# Fitting a minibinder around a phenylalanine loop

A phenylalanine sits in a loop of our target, and the starting binder gathers around it with a helix and its C-terminal tail. The target is an immunity protein from a Flavobacteriaceae contact-dependent growth inhibition system, possibly just one domain of it. The binder has 81 residues.

Target sequence: MKMKTHLTLEQLESEYWGEPQFHSNVVVTCHKLRRKALRDFKVEDLRTLIGQGFSLKYMIPLAIEKLNENILVEATFYEGDLLMSVIDETCKEYWLENIKEWKKLKTFIKVKKEFFSDRMFSEIEGKIKFIES

Starting binder: MKKAEDLTEAEVKALSDEELKEYARQSPSPDVYDPDLAGPIYFVLLVDKDGRVRAIEVSKRGLRRLKREYPFVRAVEIPIR

Structure prediction before any mutation:
């Protein structure tokens, strides 16, 4: 067992945020997700934390599992928004520190090219270029 | 503290960064302006075309759009933690 998914992020990271000081939906949601068992994370929860660059050590592997099932999975806003968050600039440092997994993801995206519209694939290529720049 | 919607343009301009952050702490969930909402999040007070103060939560990209669209924007980054 590589990841203890009955645990929460605050338990896994030994970092306790306490109560949110702001009532913004993103702030409140991120605080709630600190106390949610990883096995209960929905795709939308993954996108939320990945979009903020939090806990990528745990979030990215879980997101990859979802992308392997459906590369165009819709988390919150549109088909493919989970993938777009995973390759966003918020993840650049994670991918630079995990080059082997980055190359696997790029290969997987290319194998799945037919699933993307030309416009979406152009945006994907732009995001990949930024991460590698 | 006076509600953000009751502020005048002059009062919004005069807010210190600390006062602006306090409005961010008290505001209910503002409208999401940028659906991607990736990266740093900003609490924004602006004066719309009707002269009314609006409170908005945006990404860095959304903040740049608001600054182009509106002549006056006050913003503070919200710590997520």
């Amino acid at each position: 067992m590589k990841m203890k998914t009955h645990l929460t992020l605050e338990q896994l990271e030994s970092e306790y945020w306490g109560e949110p000081q702001f009532h913004s939906n993103v702030v409140v949601t991120c605080h709630k997700l600190r106390r949610k068992a990883l096995r209960d994370f929905k795709v939308e929860d993954l996108r939320t934390l990945i979009g903020q660059g939090f806990s990528l050590k745990y979030m990215i592997p879980l997101a990859i599992e979802k992308l392997n099932e459906n590369i165009l999975v819709e988390a919150t806003f549109y088909e493919g928004d989970l993938l777009m968050s995973v390759i966003d600039e918020t993840c650049k440092e994670y991918w630079l520190e995990n080059i082997k997994e980055w190359k696997k993801l790029k290969t997987f995206i290319k194998v799945k090219k037919e699933f993307f519209s030309d416009r979406m694939f152009s945006e994907i290529e732009g995001k990949i270029k930024f991460i590698e720049s | 503290m006076k509600k953000a919607e009751d502020l005048t343009e002059a009062e919004v301009k005069a807010l210190s960064d600390e006062e602006l952050k306090e409005y961010a702490r008290q505001s209910p969930s503002p409208d999401v302006y940028d659906p991607d909402l990736a990266g740093p999040i900003y609490f924004v007070l602006l004066v719309d075309k009707d002269g009314r103060v609006r409170a908005i939560e945006v990404s860095k990209r959304g903040l740049r759009r608001l600054k182009r669209e509106y002549p006056f924007v006050r913003a503070v980054e919200i710590p997520i933690r």

That phenylalanine is target Phe22. Nearby, the binder's loop at positions 35–41 lies against target Val26, Gly51, Gln52, Phe77 and Tyr78, while its tail reaches target Glu15, Trp17 and Phe54.

All structures and outcomes here are computed, and none has been measured. Each variant is built on the best design so far, the baseline, and compared with it. Mutations are always in the binder.

## I78T/R81Y

Ile78 packs against target Phe22. Arg81 forms a salt bridge with target Glu15 and rests on target Trp17 and Phe54. Against the baseline, this variant ranks far lower for predicted binding. It has no reliable pose, so its contacts are unknown. Losing the charge pair or the hydrophobic packing could each be responsible.

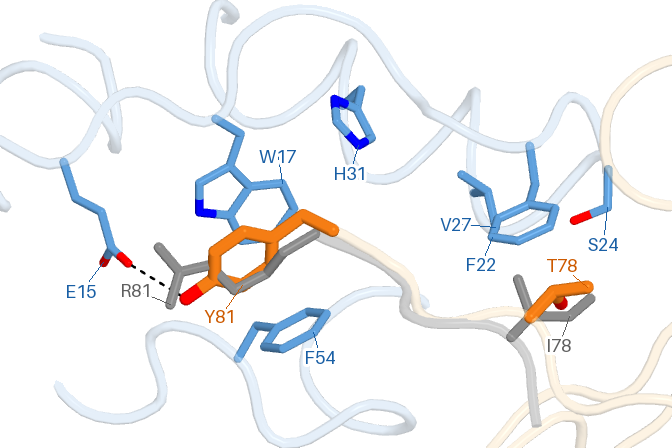
R81Y and I78T near target Glu15, Trp17, Phe22 and Phe54, with old side chains in gray, new ones in orange and target residues in blue. Only one of the repeated predictions is pictured each time, with dashes for its possible hydrogen bonds; the text counts only contacts that most of the models share.

## S27A

Ser27 only grazes target His23. With S27A, predicted binding appears unaffected. Alanine makes the same faint contact, so the hydroxyl probably contributes little.

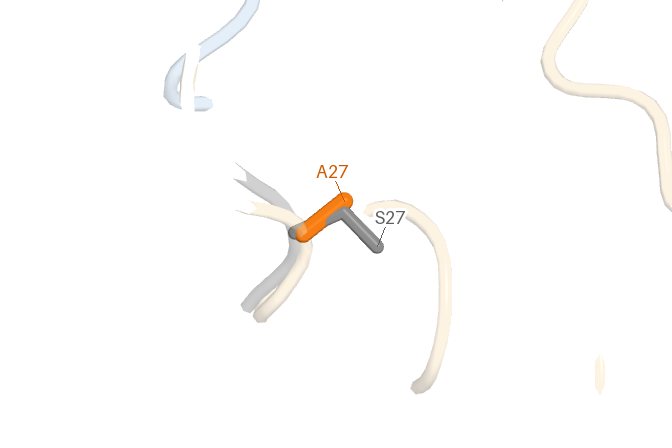
S27A, with no target residue close enough to draw.

## A24S/E57I

Ala24 packs against target Phe22, and Glu57, on the second strand, hydrogen-bonds to target Ser24. The pair produces looser modelled binding than the baseline. The new serine hardly reaches the ring, and isoleucine touches target Ser24 but cannot bond to it. Binder Lys21 also loses its hold on target Phe22. Either mutation could explain the decline.

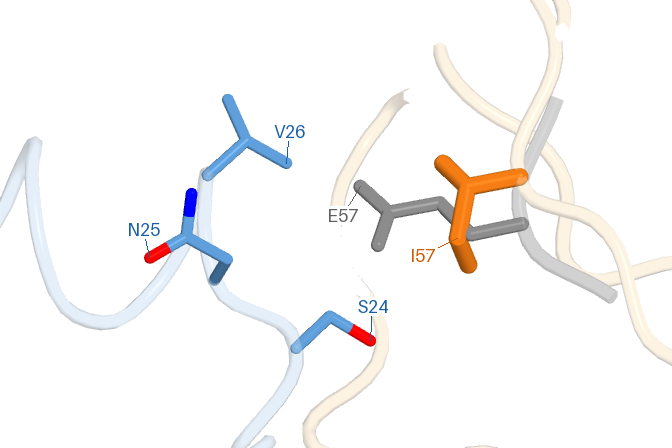
E57I beside target Ser24, Asn25 and Val26.

## K21P/L37Y

Lys21 lies against target Phe22, while Leu37 packs on target Val26 and makes a backbone hydrogen bond to target Gln52. The predicted hold is neither tighter nor looser. Proline keeps little contact with the ring, tyrosine turns to target Phe77, and binder Arg25 gains a hydrogen bond to target Gln21. Gains and losses may cancel.

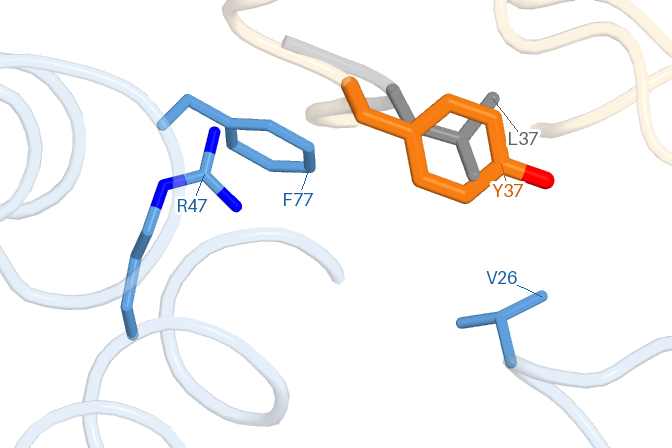
L37Y among target Val26, Arg47 and Phe77.

## Q26H/P30T

Gln26 brushes target His23, and Pro30 has no lasting target contact. The modelled interface is likely as good as the baseline's. Neither replacement settles against the target, which fits two positions at the margin of the site.

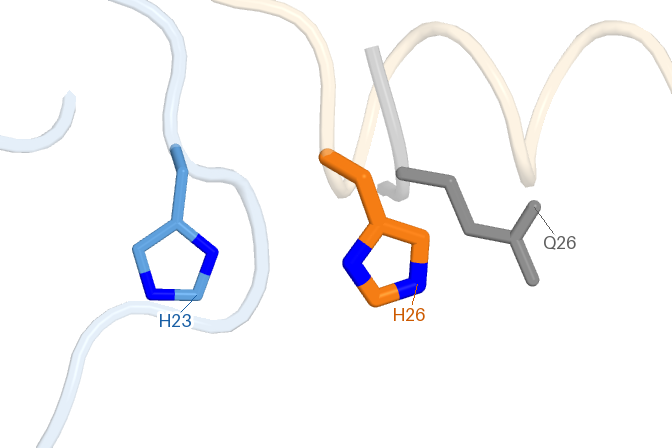
Q26H near target His23.

## I41H/I80R

Ile41 touches target Val26. Ile80 nestles among target Val26, Val27, Cys30 and Phe54, with a backbone hydrogen bond to target His31. This variant ranks below the baseline for predicted binding.

Histidine keeps the old contact and adds a hydrogen bond to target Ser24. Arginine bonds to the backbone of target Gln52, but of the old partners retains only Phe54. A charged side chain probably suits this greasy patch poorly, though the histidine may share the cost.

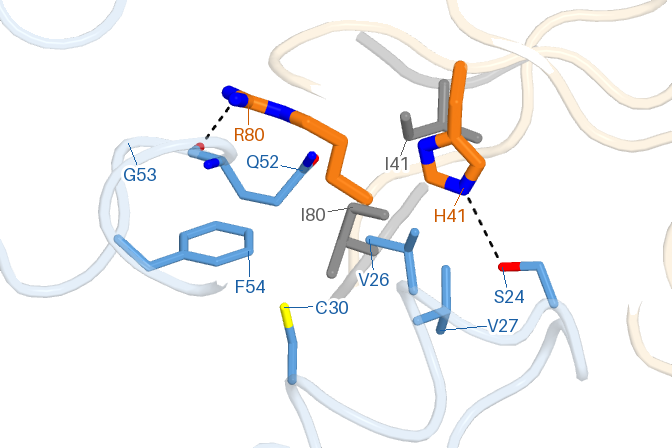
I80R and I41H around target Ser24, Val26, Val27, Cys30, Gln52 and Phe54.

## S29R/P79V

Ser29 skims target His23, Ser24 and Asn25, and Pro79 packs against target Phe22. With these mutations, computed binding appears diminished. Arginine stays peripheral and valine touches target Gln21 and Phe22, but binder Lys21 slips off the ring and binder Gly39 loses a bond to target Gln52. Proline's rigidity may help position the tail, although its effect isn't isolated.

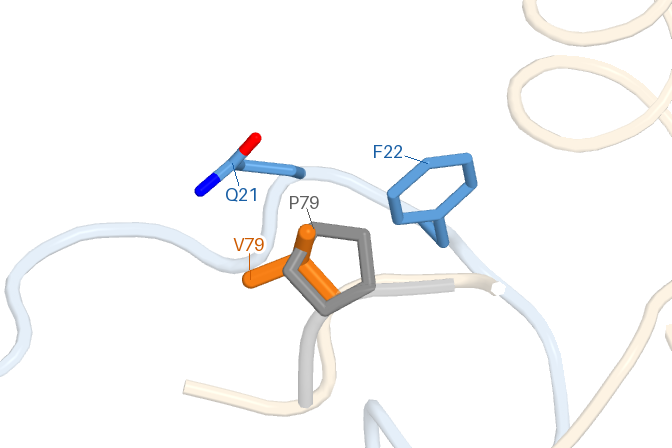
P79V beside target Gln21 and Phe22.

## K21L/Q26R

Lys21 packs against target Phe22, and Gln26 is at the edge of target His23. Together the mutations produce tighter predicted binding, and both enter the baseline. The partners stay the same. Leucine plausibly offers an aromatic ring a better hydrophobic surface than flexible, charged lysine does, but the arginine may also contribute.

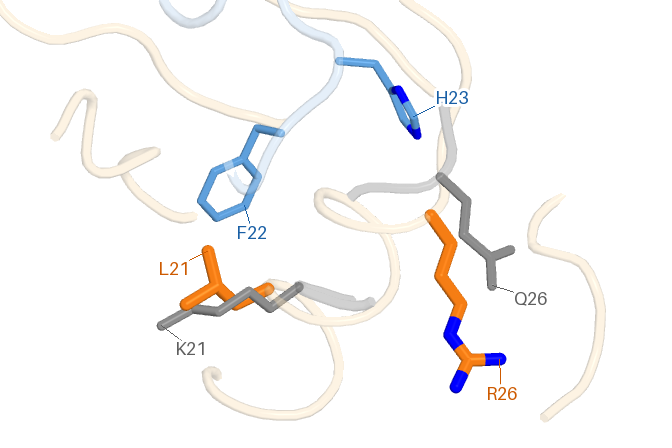
K21L and Q26R with target Phe22 and His23.

## S29A/P35D

Ser29 lightly touches target His23, Ser24 and Asn25, while Pro35 rests on target Phe77. The modelled hold becomes tighter, and both mutations are kept. Neither new side chain makes much contact in this model. Instead, binder Asp36 gains packing on target Phe77 and binder Ile80 on target Gln52, suggesting an indirect benefit from a small adjustment in fit.

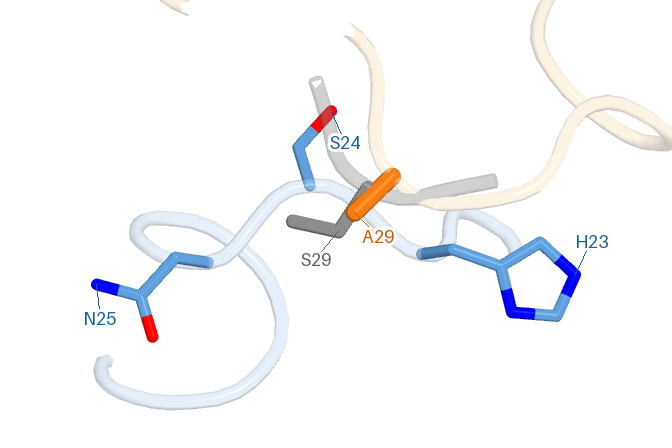
S29A near target His23, Ser24 and Asn25.

## L37Y

In the current baseline, Leu37 makes a backbone hydrogen bond to target Gln52. With tyrosine, the predicted interface is likely on a par with the baseline's, so leucine stays. The ring packs on target Val26, while the hydrogen bond and binder Asp36's contact with target Phe77 disappear. It looks like an even trade.

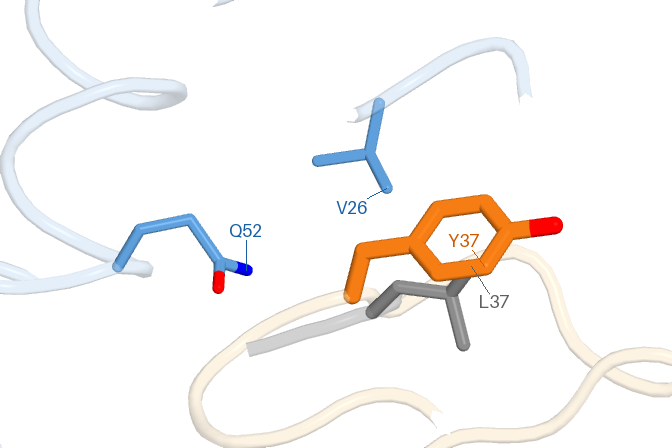
L37Y beside target Val26 and Gln52.

## L21Y

Leu21 packs against target Phe22. The tyrosine variant ranks lower than the baseline for computed binding. It still touches that ring, and binder Arg25 gains a bond to target Gln21, but binder Ile80 loses target Gln52. The bulkier side chain may disturb the fit; an aromatic partner does not automatically favor another aromatic.

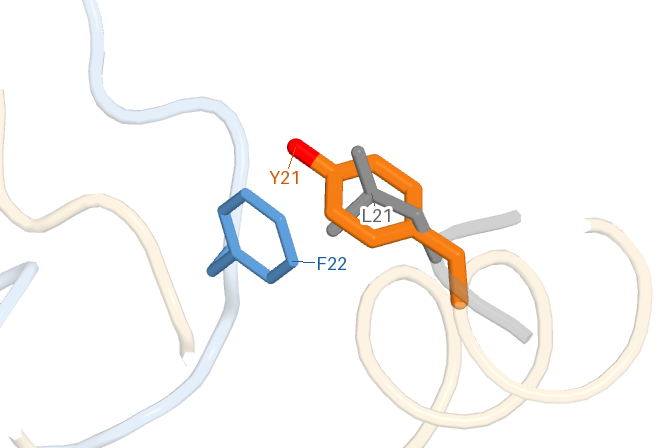
L21Y against target Phe22.

## E57G/R81K

Glu57 hydrogen-bonds to target Ser24, and Arg81 pairs with target Glu15 while lying on target Trp17. With both changed, predicted binding appears weakened. Lysine preserves the salt bridge and packing, and adds target Phe54 and His31. Glycine makes no steady contact and may loosen its strand, so it is the likelier cause, though not a proven one.

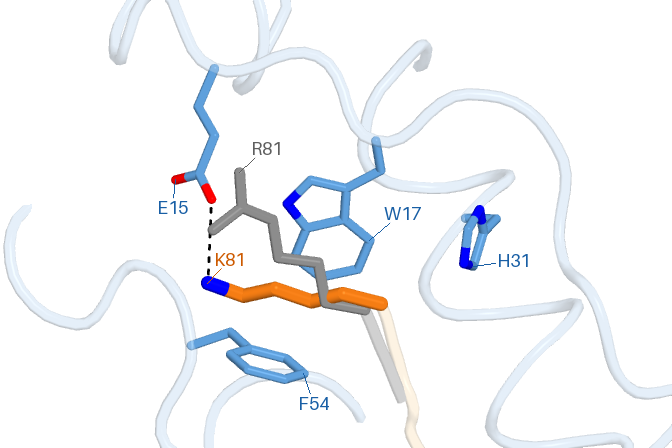
R81K among target Glu15, Trp17, His31 and Phe54.

## V58T

Val58, on the second strand, has no persistent contact with the target. V58T produces tighter modelled binding and joins the baseline. Threonine also stays clear of the target, though binder Leu37 regains packing on target Val26. The contacts don't explain how this comes about.

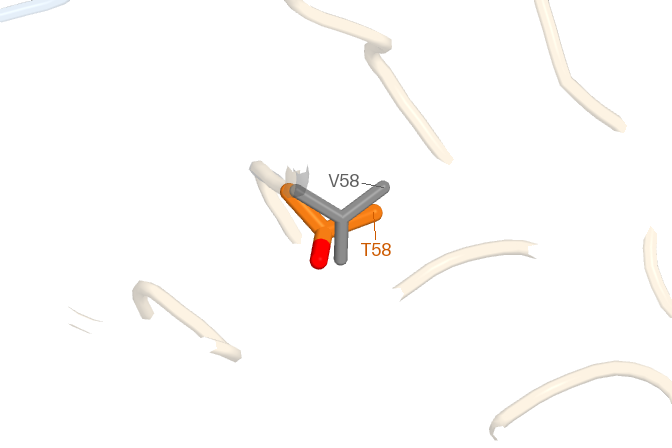
V58T, with no target residue near enough to show.

## R26K/E57I

Arg26 grazes target His23, and Glu57 holds its hydrogen bond to target Ser24. The predicted grip is looser. Lysine keeps the faint contact, while isoleucine again touches the serine without bonding. Replacing Glu57 has accompanied a decline with different partner mutations, which suggests that this polar contact matters.

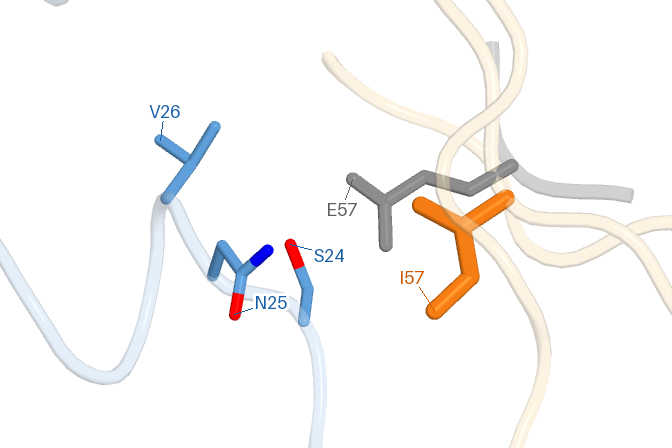
E57I next to target Ser24, Asn25 and Val26.

## A24I/R25K

Ala24 and Arg25 both pack against target Phe22. The computed interface is likely worse than the baseline's. Both replacements keep the ring and make backbone hydrogen bonds to target His23, and isoleucine also reaches target Ser24. The added contacts don't explain the result; crowding at position 24 or the loss of arginine might.

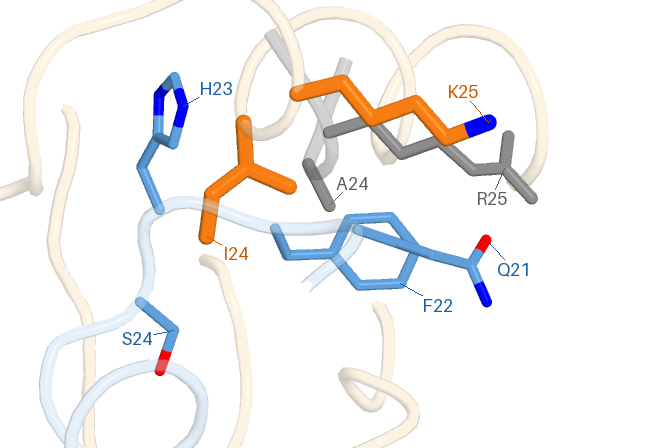
R25K and A24I with target Gln21, Phe22, His23 and Ser24.

## R25E/D36A

Arg25 lies against target Phe22. In this baseline, Asp36 forms a salt bridge with target Arg47 and packs on target Phe77. The variant ranks far below the baseline for predicted binding. Glutamate keeps the ring and adds a backbone bond to target His23, but alanine manages only a backbone bond to target Arg47. The broken salt bridge is a plausible cost, perhaps compounded by the charge reversal at 25.

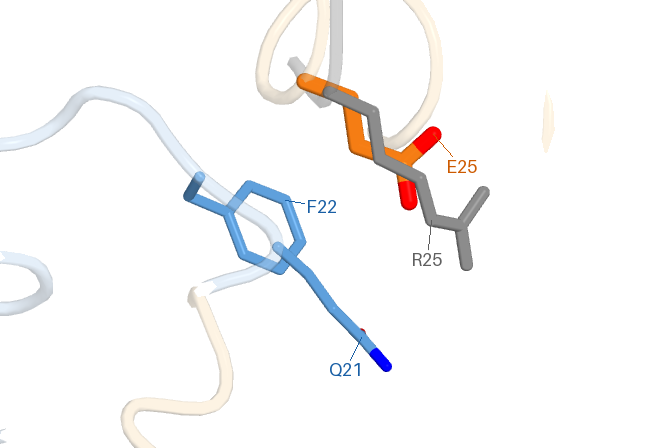
R25E beside target Gln21 and Phe22.

## L37H

Leu37 packs on target Val26 and bonds through its backbone to target Gln52. With L37H, modelled binding appears unchanged, and the baseline stands. Histidine keeps the packing without the bond, and binder Ile41 also meets target Val26. As with tyrosine, the position seems to accommodate a ring.

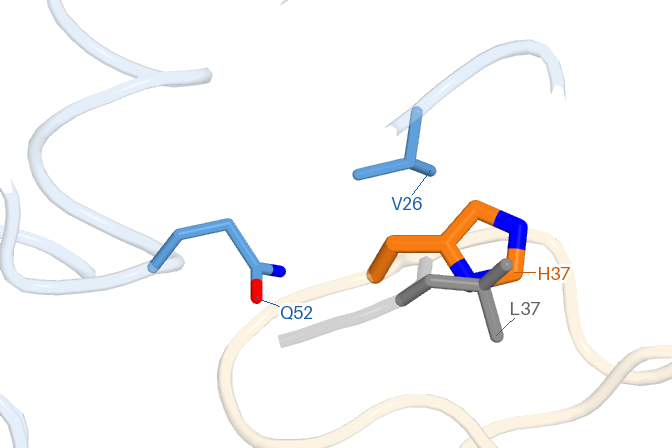
L37H near target Val26 and Gln52.

## R25I

Arg25 rests on target Phe22. On its own, R25I produces looser predicted binding. Isoleucine keeps that contact and adds a backbone bond to target His23, so the contacts alone give no explanation. Since the lysine and glutamate variants also declined, arginine's long reach and flat guanidinium group may suit this spot beside the ring.

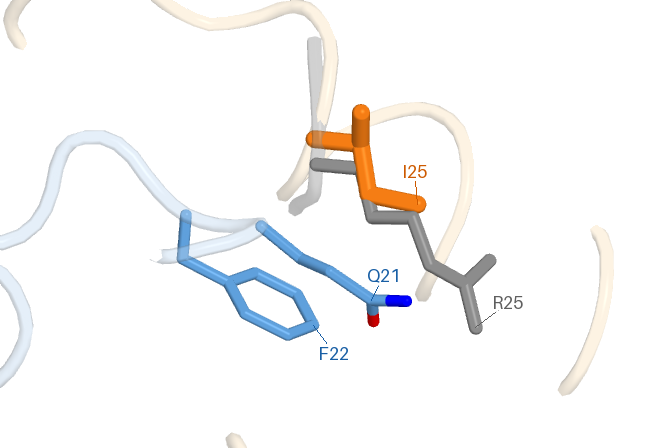
R25I beside target Gln21 and Phe22.

## A29V

Ala29 just brushes target His23. With valine, the predicted hold is neither tighter nor looser, so alanine stays. Valine packs more fully against the histidine, but this peripheral contact apparently adds little.

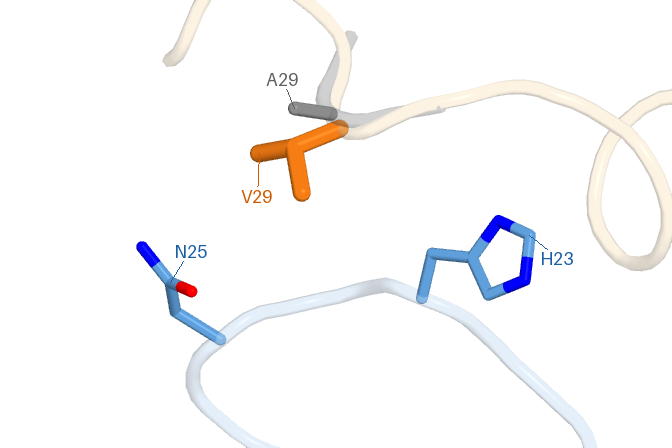
A29V near target His23 and Asn25.

## What this target wants

The best design carries K21L/Q26R/S29A/P35D/V58T. It ranks far above the start for predicted binding, and its interface is modelled with confidence.

Final binder: MKKAEDLTEAEVKALSDEELLEYARRSPAPDVYDDDLAGPIYFVLLVDKDGRVRAIETSKRGLRRLKREYPFVRAVEIPIR

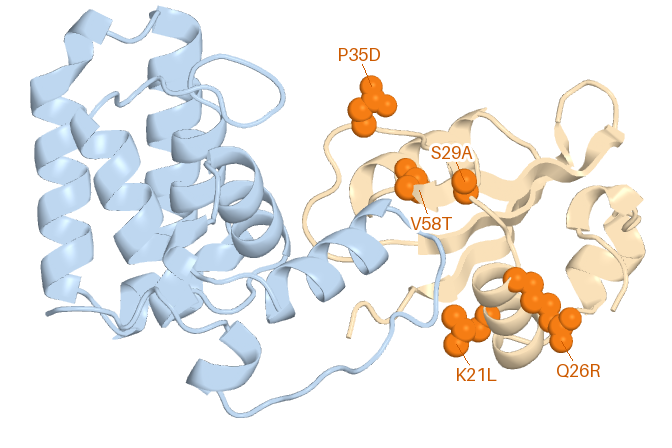
The final complex, with the target in pale blue, the binder in pale orange and side chains that differ from the start as orange spheres.

The predictions favor a close collar around target Phe22, made of binder Leu21, Ala24, Arg25, Ile78 and Pro79. Leucine is preferred to tyrosine at 21, and arginine to isoleucine at 25. Keeping 24 small and nonpolar, and leaving 78 and 79 intact, also looks prudent, though those positions changed only in pairs.

In the tail, the models favor a hydrophobic residue at 80 against target Val27, Cys30 and Phe54, and a positive charge at 81 for target Glu15. Elsewhere they favor acidic side chains at 36, facing target Arg47, and at 57, facing target Ser24. These preferences also come from paired mutations. Binder Ala38 and Gly39, never varied, hold the loop against target Gly51 and Gln52.

Positions 27 and 37 tolerate the substitutions tried, as does 29 between alanine and valine, while threonine at 58 improves predicted binding without touching the target. The predictions argue against putting charge into the hydrophobic patch, removing the polar anchors, or adding bulk around target Phe22 simply to make more contact.